# Designing an antibody Fv against a halobacterial ubiquitin-like protein

The target is a ubiquitin-like domain-containing protein from Halobacteria.

Target sequence: MSADDNRITLTIVSSSGDLEDEFPVKQKIQALKTSVMGRLNIDPDESEEYQLVYDGDPLASGKTLEELDIPDGAELVLEPEPEVI

Starting Fv, numbered sequentially along each chain: VH: EVKLEESGGGLVQPGGSMKLSCATSGFNSEDYEMDWVRQSPEKGLEWVAEISSARYKYATYYAESVKGRFTISRDDSKRRVYLQMNTLRAEDTGIYYCTGHGDGDEAFAYWGQGTLVTVSA VL: DVVMTQTPLSLPVSLGNQASISCRSSQSLQTPAGISFLHWYLQKPGQSPKLLIYKASNRASGVPDRFSGSGSGTDFTLKISRVEAEDLGVYFCSQGMHANTTFGSGTKLEIK

Predicted starting complex, target first:
Amino acid sequence: MSADDNRITLTIVSSSGDLEDEFPVKQKIQALKTSVMGRLNIDPDESEEYQLVYDGDPLASGKTLEELDIPDGAELVLEPEPEVI
Amino acid sequence: EVKLEESGGGLVQPGGSMKLSCATSGFNSEDYEMDWVRQSPEKGLEWVAEISSARYKYATYYAESVKGRFTISRDDSKRRVYLQMNTLRAEDTGIYYCTGHGDGDEAFAYWGQGTLVTVSA
Amino acid sequence: DVVMTQTPLSLPVSLGNQASISCRSSQSLQTPAGISFLHWYLQKPGQSPKLLIYKASNRASGVPDRFSGSGSGTDFTLKISRVEAEDLGVYFCSQGMHANTTFGSGTKLEIK
């Protein structure tokens, strides 16, 4: 039995569409992001060009949903990263 | 030229305090997650602490073995990262490296030369 | 924490010969998109570690093409096609998939 089997439901919204699914709370944001990008027909190899945002705050890709205290039922926004000028 | 320079190490007694400093140049360290990693013969390479960039509101993270005793901080205007170490123990002995990684991969691209911390009675 | 197991711990090699180093993780380091967050470092005598390979198979800047990484999931290999004197030192693998970052115990590459 996996110690990592706690899951929460997230809604991912983006300009390319929305999706709702369950995700492990110990999964890093980088894994979540690449998975949802593929399902939304955004090339997962471009993951460094995109960010996930919760409640206006970008989520660090190296942290987990649990470390970031993301609640069950949360809405995350998948959007391009701001360009540095 | 990329450069990370640690300083502040030395000999300290158990229970003592010490503050390490890391000066960075030659890259945009303000965009990096900055870390301390230590090395000892007994435990090898061991991650100690991380402080995120301003983008992530300078959130801090600690290995369980140092939580409550160590505090990581940074001053991006001075391009410095610090590690305040309190209540030092013999098992904290090692070479402390300042390092950092880009968001999301924890591949430590740049390392300093390290500063030795010896905790001995 | 994710345990990183390296074999062998010591690898004597003749210059010019191939070397192969194994790293195994206690949990998968691979995302659903197929990216493995396994990295390799070389620590030469008297120096700090330097990044050698990131994400299993990508050479860091300035790393000669005689270094190659392969593997996925839980099993990874670093190969050096023709060992040179400058390649001697301790090789560490690390994982960047699960909190907290963990390192293997190292493989010392030394002259036979």
């Amino acid at each position: 039995m996996s110690a990592d089997d706690n899951r929460i439901t997230l809604t991912i919204v983006s300009s390319s569409g929305d999706l709702e699914d369950e995700f492990p709370v110990k999964q890093k944001i980088q894994a979540l992001k690449t998975s949802v990008m593929g399902r939304l027909n955004i090339d997962p190899d471009e993951s460094e060009e995109y960010q996930l945002v919760y409640d206006g705050d970008p989520l660090a890709s190296g942290k987990t949903l649990e470390e970031l205290d993301i609640p069950d039922g949360a809405e995350l926004v998948l959007e391009p990263e701001p360009e540095v000028i | 030229e990329v450069k990370l320079e640690e300083s502040g190490g030395g000999l300290v007694q158990p229970g003592g305090s010490m503050k390490l400093s890391c000066a960075t140049s030659g890259f945009n360290s303000e965009d990096y997650e900055m870390d301390w990693v230590r090395q000892s013969p007994e435990k090898g390479l061991e991650w100690v602490a991380e402080i995120s960039s301003a983008r992530y509101k300078y959130a801090t993270y600690y290995a369980e073995s140092v939580k409550g005793r160590f505090t990581i901080s940074r001053d991006d205007s001075k391009r410095r990262v610090y590690l305040q170490m309190n209540t030092l123990r013999a098992e904290d002995t090692g070479i402390y490296y300042c390092t950092g990684h880009g968001d999301g991969d924890e591949a430590f691209a740049y390392w300093g030369q390290g500063t030795l911390v010896t905790v001995s009675a | 924490d994710v345990v990183m197991t390296q074999t062998p711990l010591s690898l004597p090699v003749s210059l010019g010969n191939q070397a192969s180093i194994s790293c195994r993780s206690s949990q998968s380091l691979q995302t659903p998109a197929g990216i493995s967050f396994l990295h390799w470092y070389l620590q030469k005598p008297g120096q700090s570690p330097k990044l050698l390979i990131y994400k299993a198979s990508n050479r860091a800047s300035g790393v000669p093409d005689r270094f190659s990484g392969s593997g996925s999931g839980t099993d990874f290999t670093l190969k050096i096609s023709r060992v040179e004197a400058e390649d001697l030192g301790v090789y560490f693998c690390s994982q960047g998939m699960h909190a907290n970052t963990t390192f293997g115990s190292g493989t010392k590459l030394e002259i036979k």

All structures and binding outcomes here are computed predictions, not measurements.

## Trial 1

What does VL G96R, an arginine in CDR-L3, do to the starting template?

Prediction: The modelled interaction is about the same. VL G96 makes a backbone hydrogen bond to target Q30. Arginine loses that bond and brings a positive charge near target K28, whose salt bridge to VH E106 disappears. VH D103 trades packing on target S61 for a backbone hydrogen bond, which may partly compensate. The template is unchanged.

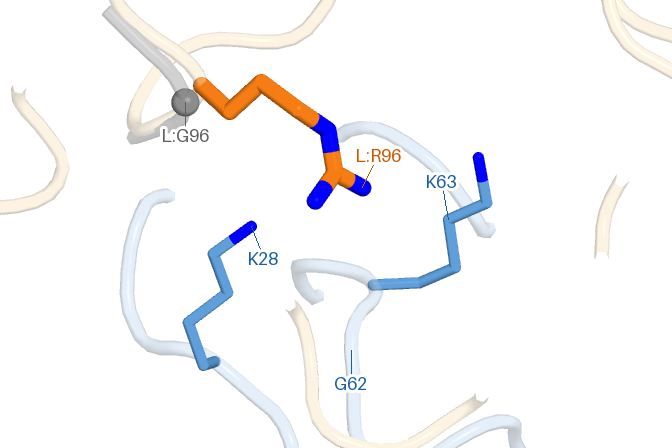
VL G96R near target K28, G62 and K63, with the old binder overlaid on the new pose, the old residue gray, the new one orange and the target blue. The close-ups each come from a single predicted structure, whose polar contacts are dashed; a bond that most other predictions lack is treated as absent in the text.

## Trial 2

What happens when VH R55S puts a small polar residue in CDR-H2?

Prediction: The modelled interface deteriorates. VH R55 hydrogen-bonds to target Q51, and both packs against and forms a salt bridge with target E81. The variant cannot be placed reliably, but a short, neutral serine presumably cannot replace these interactions. Arginine stays.

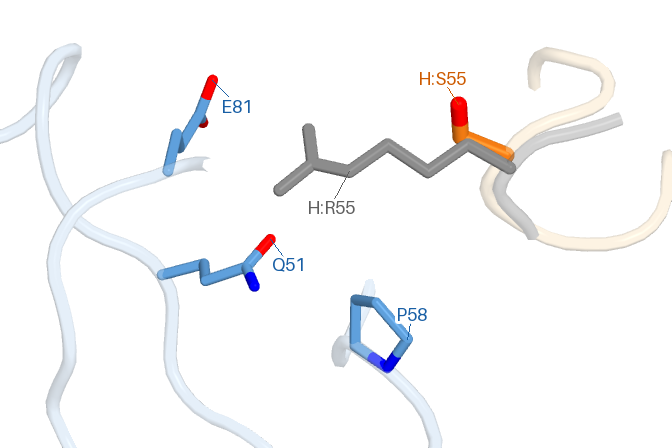
VH R55S with target Q51, P58 and E81.

## Trial 3

How does the template respond to two aromatic side chains, VH R55H and VL M97Y?

Prediction: The pair is predicted to weaken binding. It replaces the arginine that reaches target Q51 and E81, and the CDR-L3 methionine resting on target A31. The resulting pose is too uncertain to assign new contacts, and the effects of the changes cannot be separated. Neither is kept.

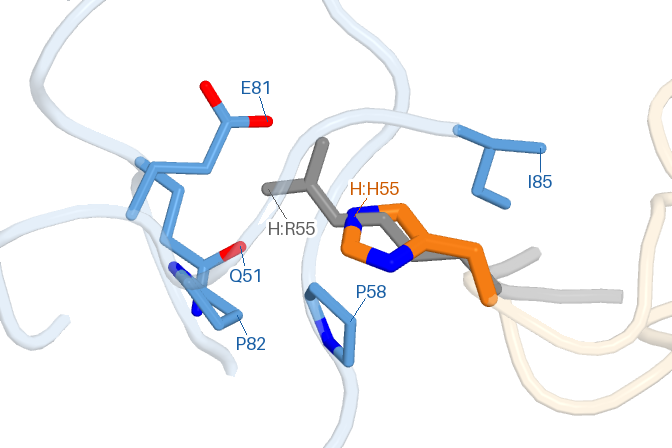
VH R55H with target Q51, P58, E81, P82 and I85.

## Trial 4

What follows if VL A99E adds an acidic side chain to CDR-L3?

Prediction: The modelled interface improves. Alanine only grazes target K28 and E67. Glutamate packs against target K26, T64 and E67, hydrogen-bonds to T64, and pairs its backbone with that of K26. VH Y61 also gains packing on target E67, while VH R55 loses its packing on target E81.

The closer fit apparently outweighs the nearby negative charges of target E66 and E67. VL A99E enters the template.

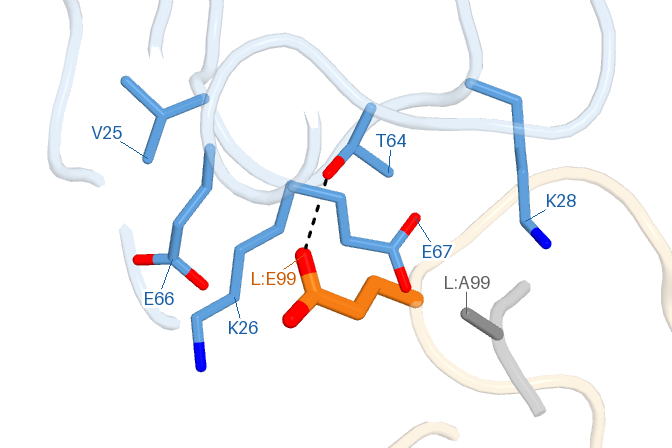
VL A99E with target V25, K26, K28, T64, E66 and E67.

## Trial 5

What is the effect of removing a CDR-H3 charge with VH D103S?

Prediction: The predicted effect is neutral. Aspartate packs against target S61 and hydrogen-bonds to its backbone, but lies near the like charge of target E81. Serine hardly reaches S61, and VH D105 loses its backbone hydrogen bond to target Q30. Lost contact and relieved repulsion may cancel. The template keeps aspartate.

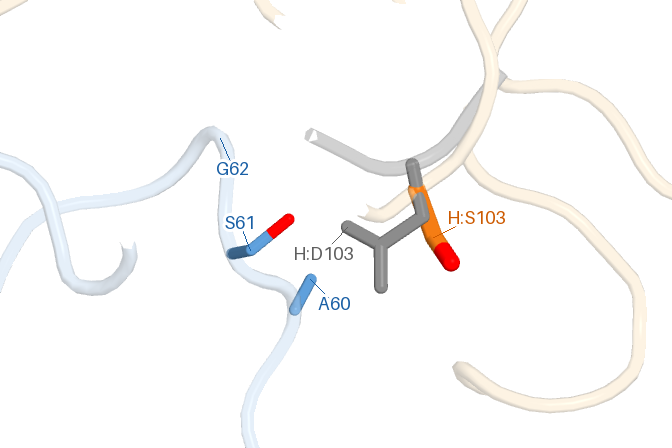
VH D103S with target A60, S61 and G62.

## Trial 6

What if both CDR3 loops change at once, through VH D105M and VL E99G?

Prediction: The modelled interaction gets weaker. VH M105 only brushes target Q30 and E48, without the aspartate's backbone hydrogen bond to Q30. VL G99 keeps the backbone bond to target K26 but loses the glutamate's packing and its bond to target T64.

Elsewhere, VH G104 and E106 gain hydrogen bonds to target S61, VH E106 swaps its salt bridge with target K28 for packing on Q30, and VL M97 leaves target Q27. Either change could be responsible, and both are dropped.

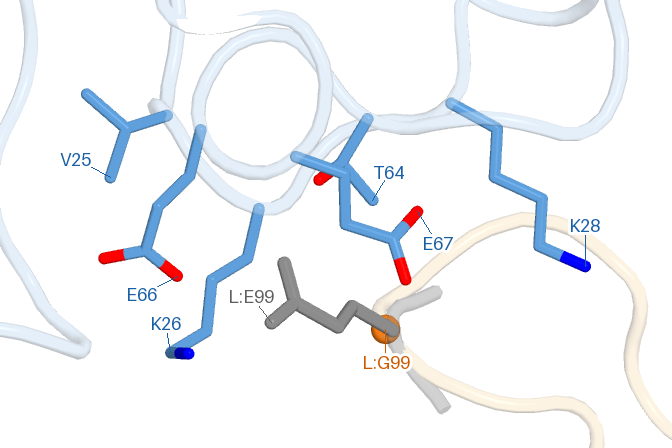
VL E99G with target V25, K26, K28, T64, E66 and E67.

## Trial 7

How does VL K55L, a hydrophobic replacement in CDR-L2, fare?

Prediction: It is predicted to impair binding. Neither lysine nor leucine touches the target consistently, so the contacts do not explain this result. Lysine remains.

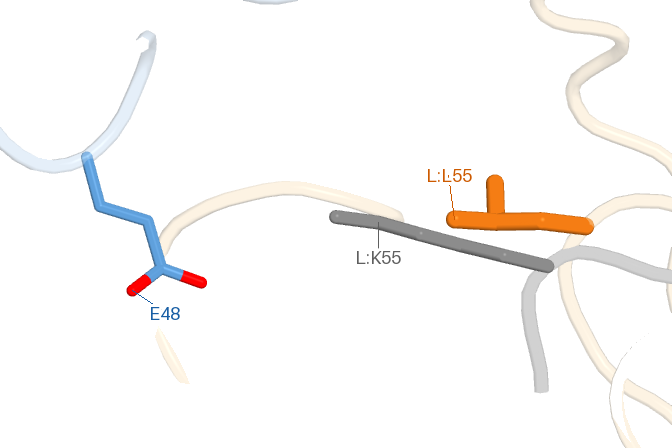
VL K55L with target E48.

## Trial 8

What comes of exchanging one basic residue for another in VH R55K?

Prediction: Predicted binding holds roughly level. Lysine gives up the hydrogen bond to target Q51 but keeps the salt bridge to E81 and packs against P58. VL T31 also gains contact with target S35. Set beside serine, this suggests that a long, positive side chain is what counts here. The template retains arginine.

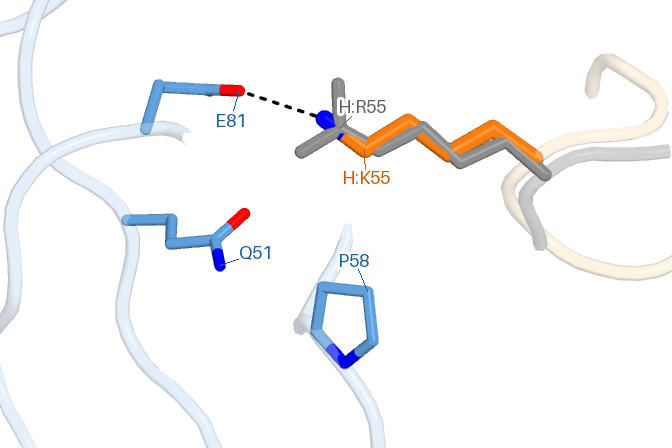
VH R55K with target Q51, P58 and E81.

## Trial 9

What does VL H98N do in CDR-L3?

Prediction: The predicted effect is negative. Both residues only skim target K26, Q27 and K28, but their neighbours' contacts shift. VL M97 loses its packing on target Q27, and VL E99 loses its hydrogen bond to target T64 while gaining a salt bridge to K26. Histidine may help position the loop, and it stays.

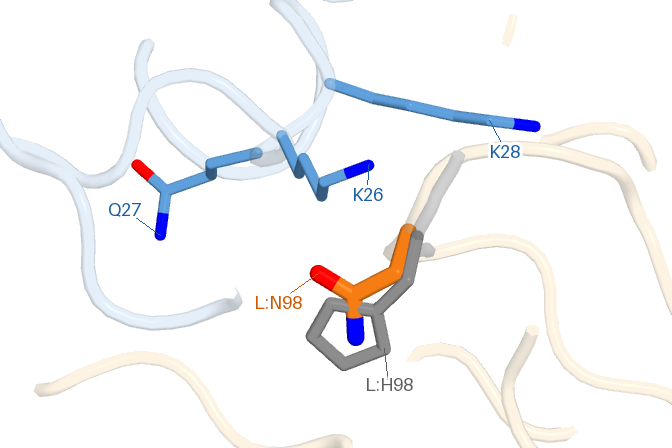
VL H98N with target K26, Q27 and K28.

## Trial 10

Where does the combination of VH G104N and VL E99S lead?

Prediction: The modelled interface deteriorates. In CDR-H3, the glycine's backbone hydrogen bond to target Q30 gives way to a faint contact between asparagine and target E48. VL S99 retains only the backbone bond to target K26.

VH D103 loses its bond to target S61 and its proximity to E81, VH D105 switches its hydrogen bonding from target Q30 to S61, and VH E106 settles against Q30. With both loops affected, this trial cannot apportion the loss. Neither change is adopted.

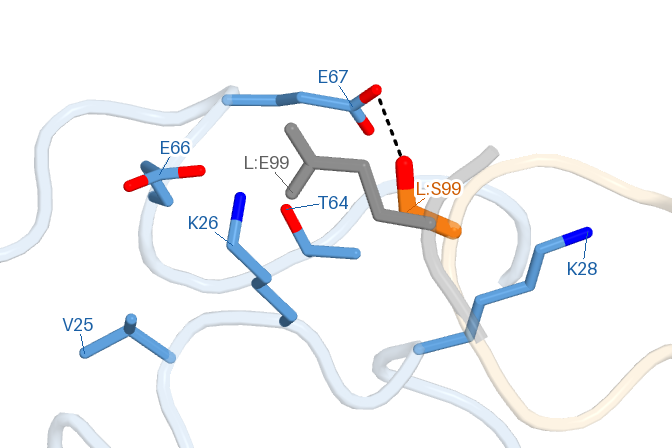
VL E99S with target V25, K26, K28, T64, E66 and E67.

## Trial 11

What should we expect from VH R55Q together with VL F37Y?

Prediction: These changes are predicted to weaken binding. VH Q55 makes no lasting contact, so the links to target Q51 and E81 vanish. In CDR-L1, tyrosine keeps the phenylalanine's packing on target Q30 but not on A31. The missing charge fits the earlier results at VH 55, though tyrosine may contribute too. The template stands.

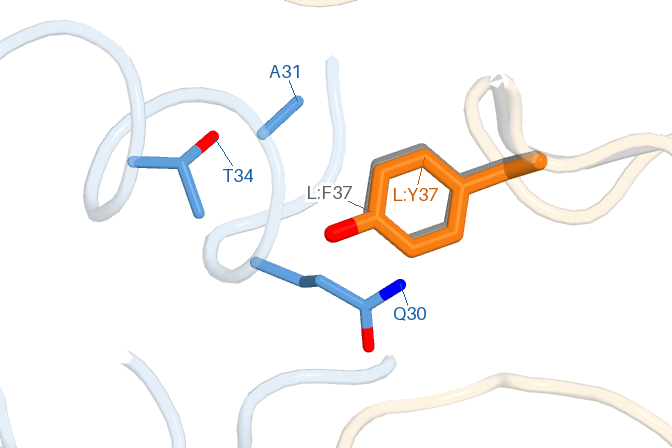
VL F37Y with target Q30, A31 and T34.

## Trial 12

What happens when VL I35R places a charge in CDR-L1?

Prediction: The modelled interaction gets much weaker. Isoleucine lies against target T34, whereas the arginine variant has no dependable pose. A long, charged side chain may be hard to accommodate here, though no contacts confirm it. Isoleucine is retained.

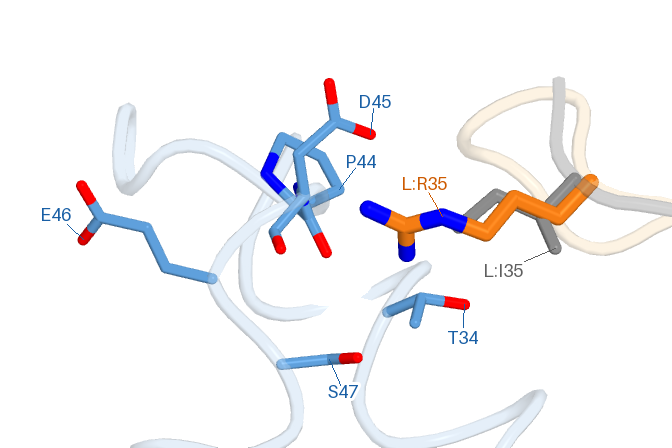
VL I35R overlaid on the earlier design's pose, with target T34, P44, D45, E46 and S47.

## Trial 13

What does VL E99S do alone?

Prediction: The change is predicted to impair binding. Serine preserves the backbone bond to target K26 but loses the packing on K26, T64 and E67 and the hydrogen bond to T64. VH D105 also loses its backbone bond to target Q30. Glutamate's advantage therefore seems to need its side chain, and it stays in the template.

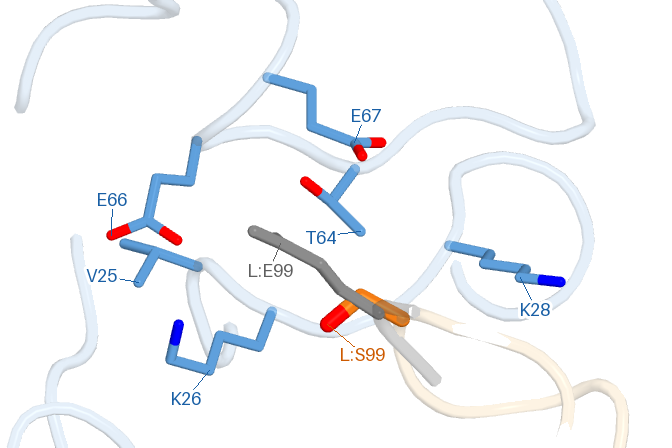
VL E99S with target V25, K26, K28, T64, E66 and E67.

## Trial 14

What if VH E106M removes a glutamate from CDR-H3 while VL G96E adds one to CDR-L3?

Prediction: The modelled interface improves greatly. VH E106 packs against target K28 and G62 and forms a salt bridge with K28, while methionine has no persistent contact. VL E96 takes over that salt bridge and keeps the glycine's backbone bond to target Q30, although VH D105 loses its own bond to Q30.

Target K28 may be better served by an acid on VL, but neither change is tested alone, so the credit belongs to the pair. Both join the template.

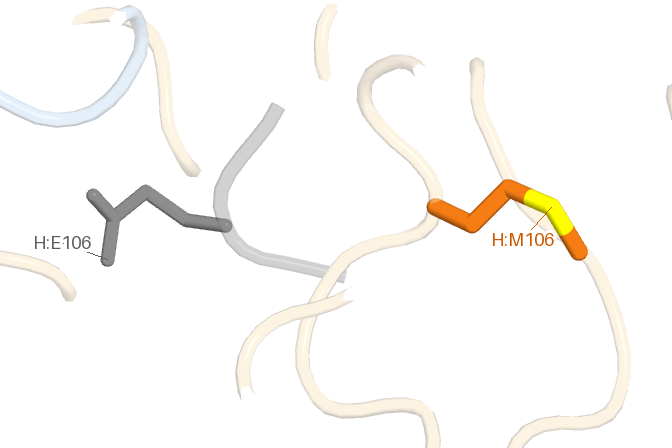
VH E106M, with the old binder overlaid on the new pose and no target residue near enough to draw.

## Trial 15

How does a larger, nonpolar residue in CDR-H2, VH S52L, affect the design?

Prediction: It is predicted to strengthen binding. Serine has no stable contact with the target, while leucine packs against target K63. Lysine has a hydrocarbon stem beneath its charged tip, so leucine plausibly complements the salt bridge that VH E50 makes to the same residue. The change is carried forward.

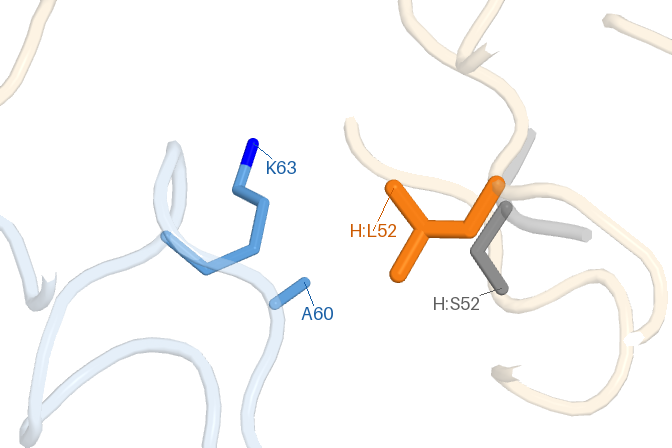
VH S52L with target A60 and K63.

## Trial 16

What does the smaller, polar side chain of VL I35T do?

Prediction: Modelled binding is essentially unchanged. In this template isoleucine rests on target P44, and threonine makes only glancing contact with T34 and P44. Given the arginine result, a compact, branched shape may matter more than this particular packing. Isoleucine stays.

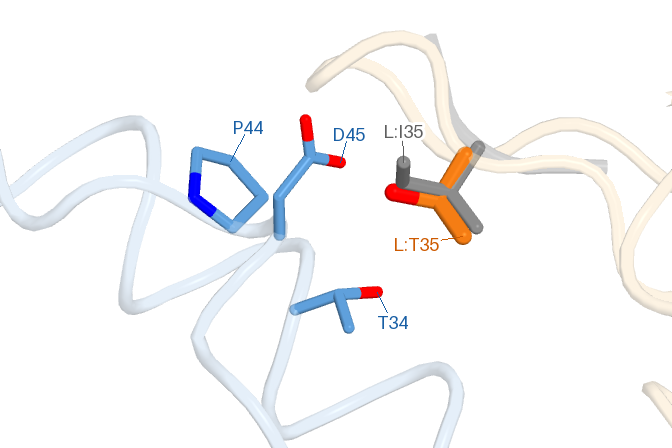
VL I35T with target T34, P44 and D45.

## What the target wants from a binder

The best design carries VH S52L, VH E106M, VL G96E and VL A99E. It is predicted to bind far better than the start, with a confidently modelled interface.

Final Fv: VH: EVKLEESGGGLVQPGGSMKLSCATSGFNSEDYEMDWVRQSPEKGLEWVAEILSARYKYATYYAESVKGRFTISRDDSKRRVYLQMNTLRAEDTGIYYCTGHGDGDMAFAYWGQGTLVTVSA VL: DVVMTQTPLSLPVSLGNQASISCRSSQSLQTPAGISFLHWYLQKPGQSPKLLIYKASNRASGVPDRFSGSGSGTDFTLKISRVEAEDLGVYFCSQEMHENTTFGSGTKLEIK

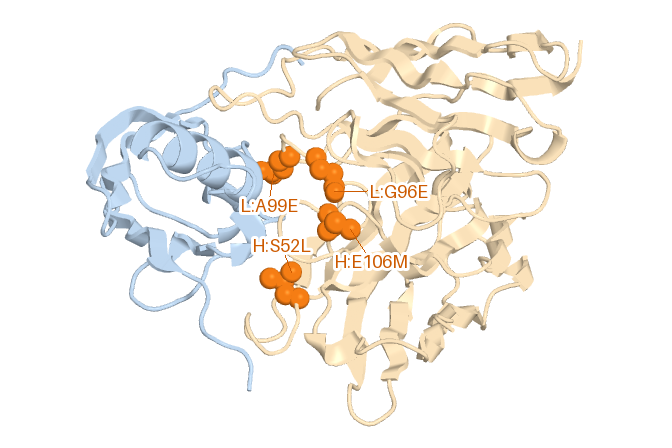
The final complex, with the target pale blue, the binder pale orange and side chains that differ from the start as orange spheres.

In CDR-L3, the predictions favor glutamate at VL 99 to reach target K26, T64 and E67, and glutamate at VL 96 to pair with target K28, accompanied by methionine at VH 106. Between the glutamates, VL M97 packs against target Q27 and A31, and VL H98 appears to support the loop. In CDR-L1, VL F37 covers target Q30 and A31, and a compact residue suits VL 35.

On VH, the predictions favor arginine or lysine at 55 opposite target E81, and leucine at 52 joining VH E50 and Y61 around target K63. VH Y56 lies along target P58 to A60 and VH K57 pairs with target D57, though neither is varied.

The predictions argue against arginine at VL 35, small residues at VL 99, asparagine at VL 98, leucine at VL 55 and loss of the positive charge at VH 55.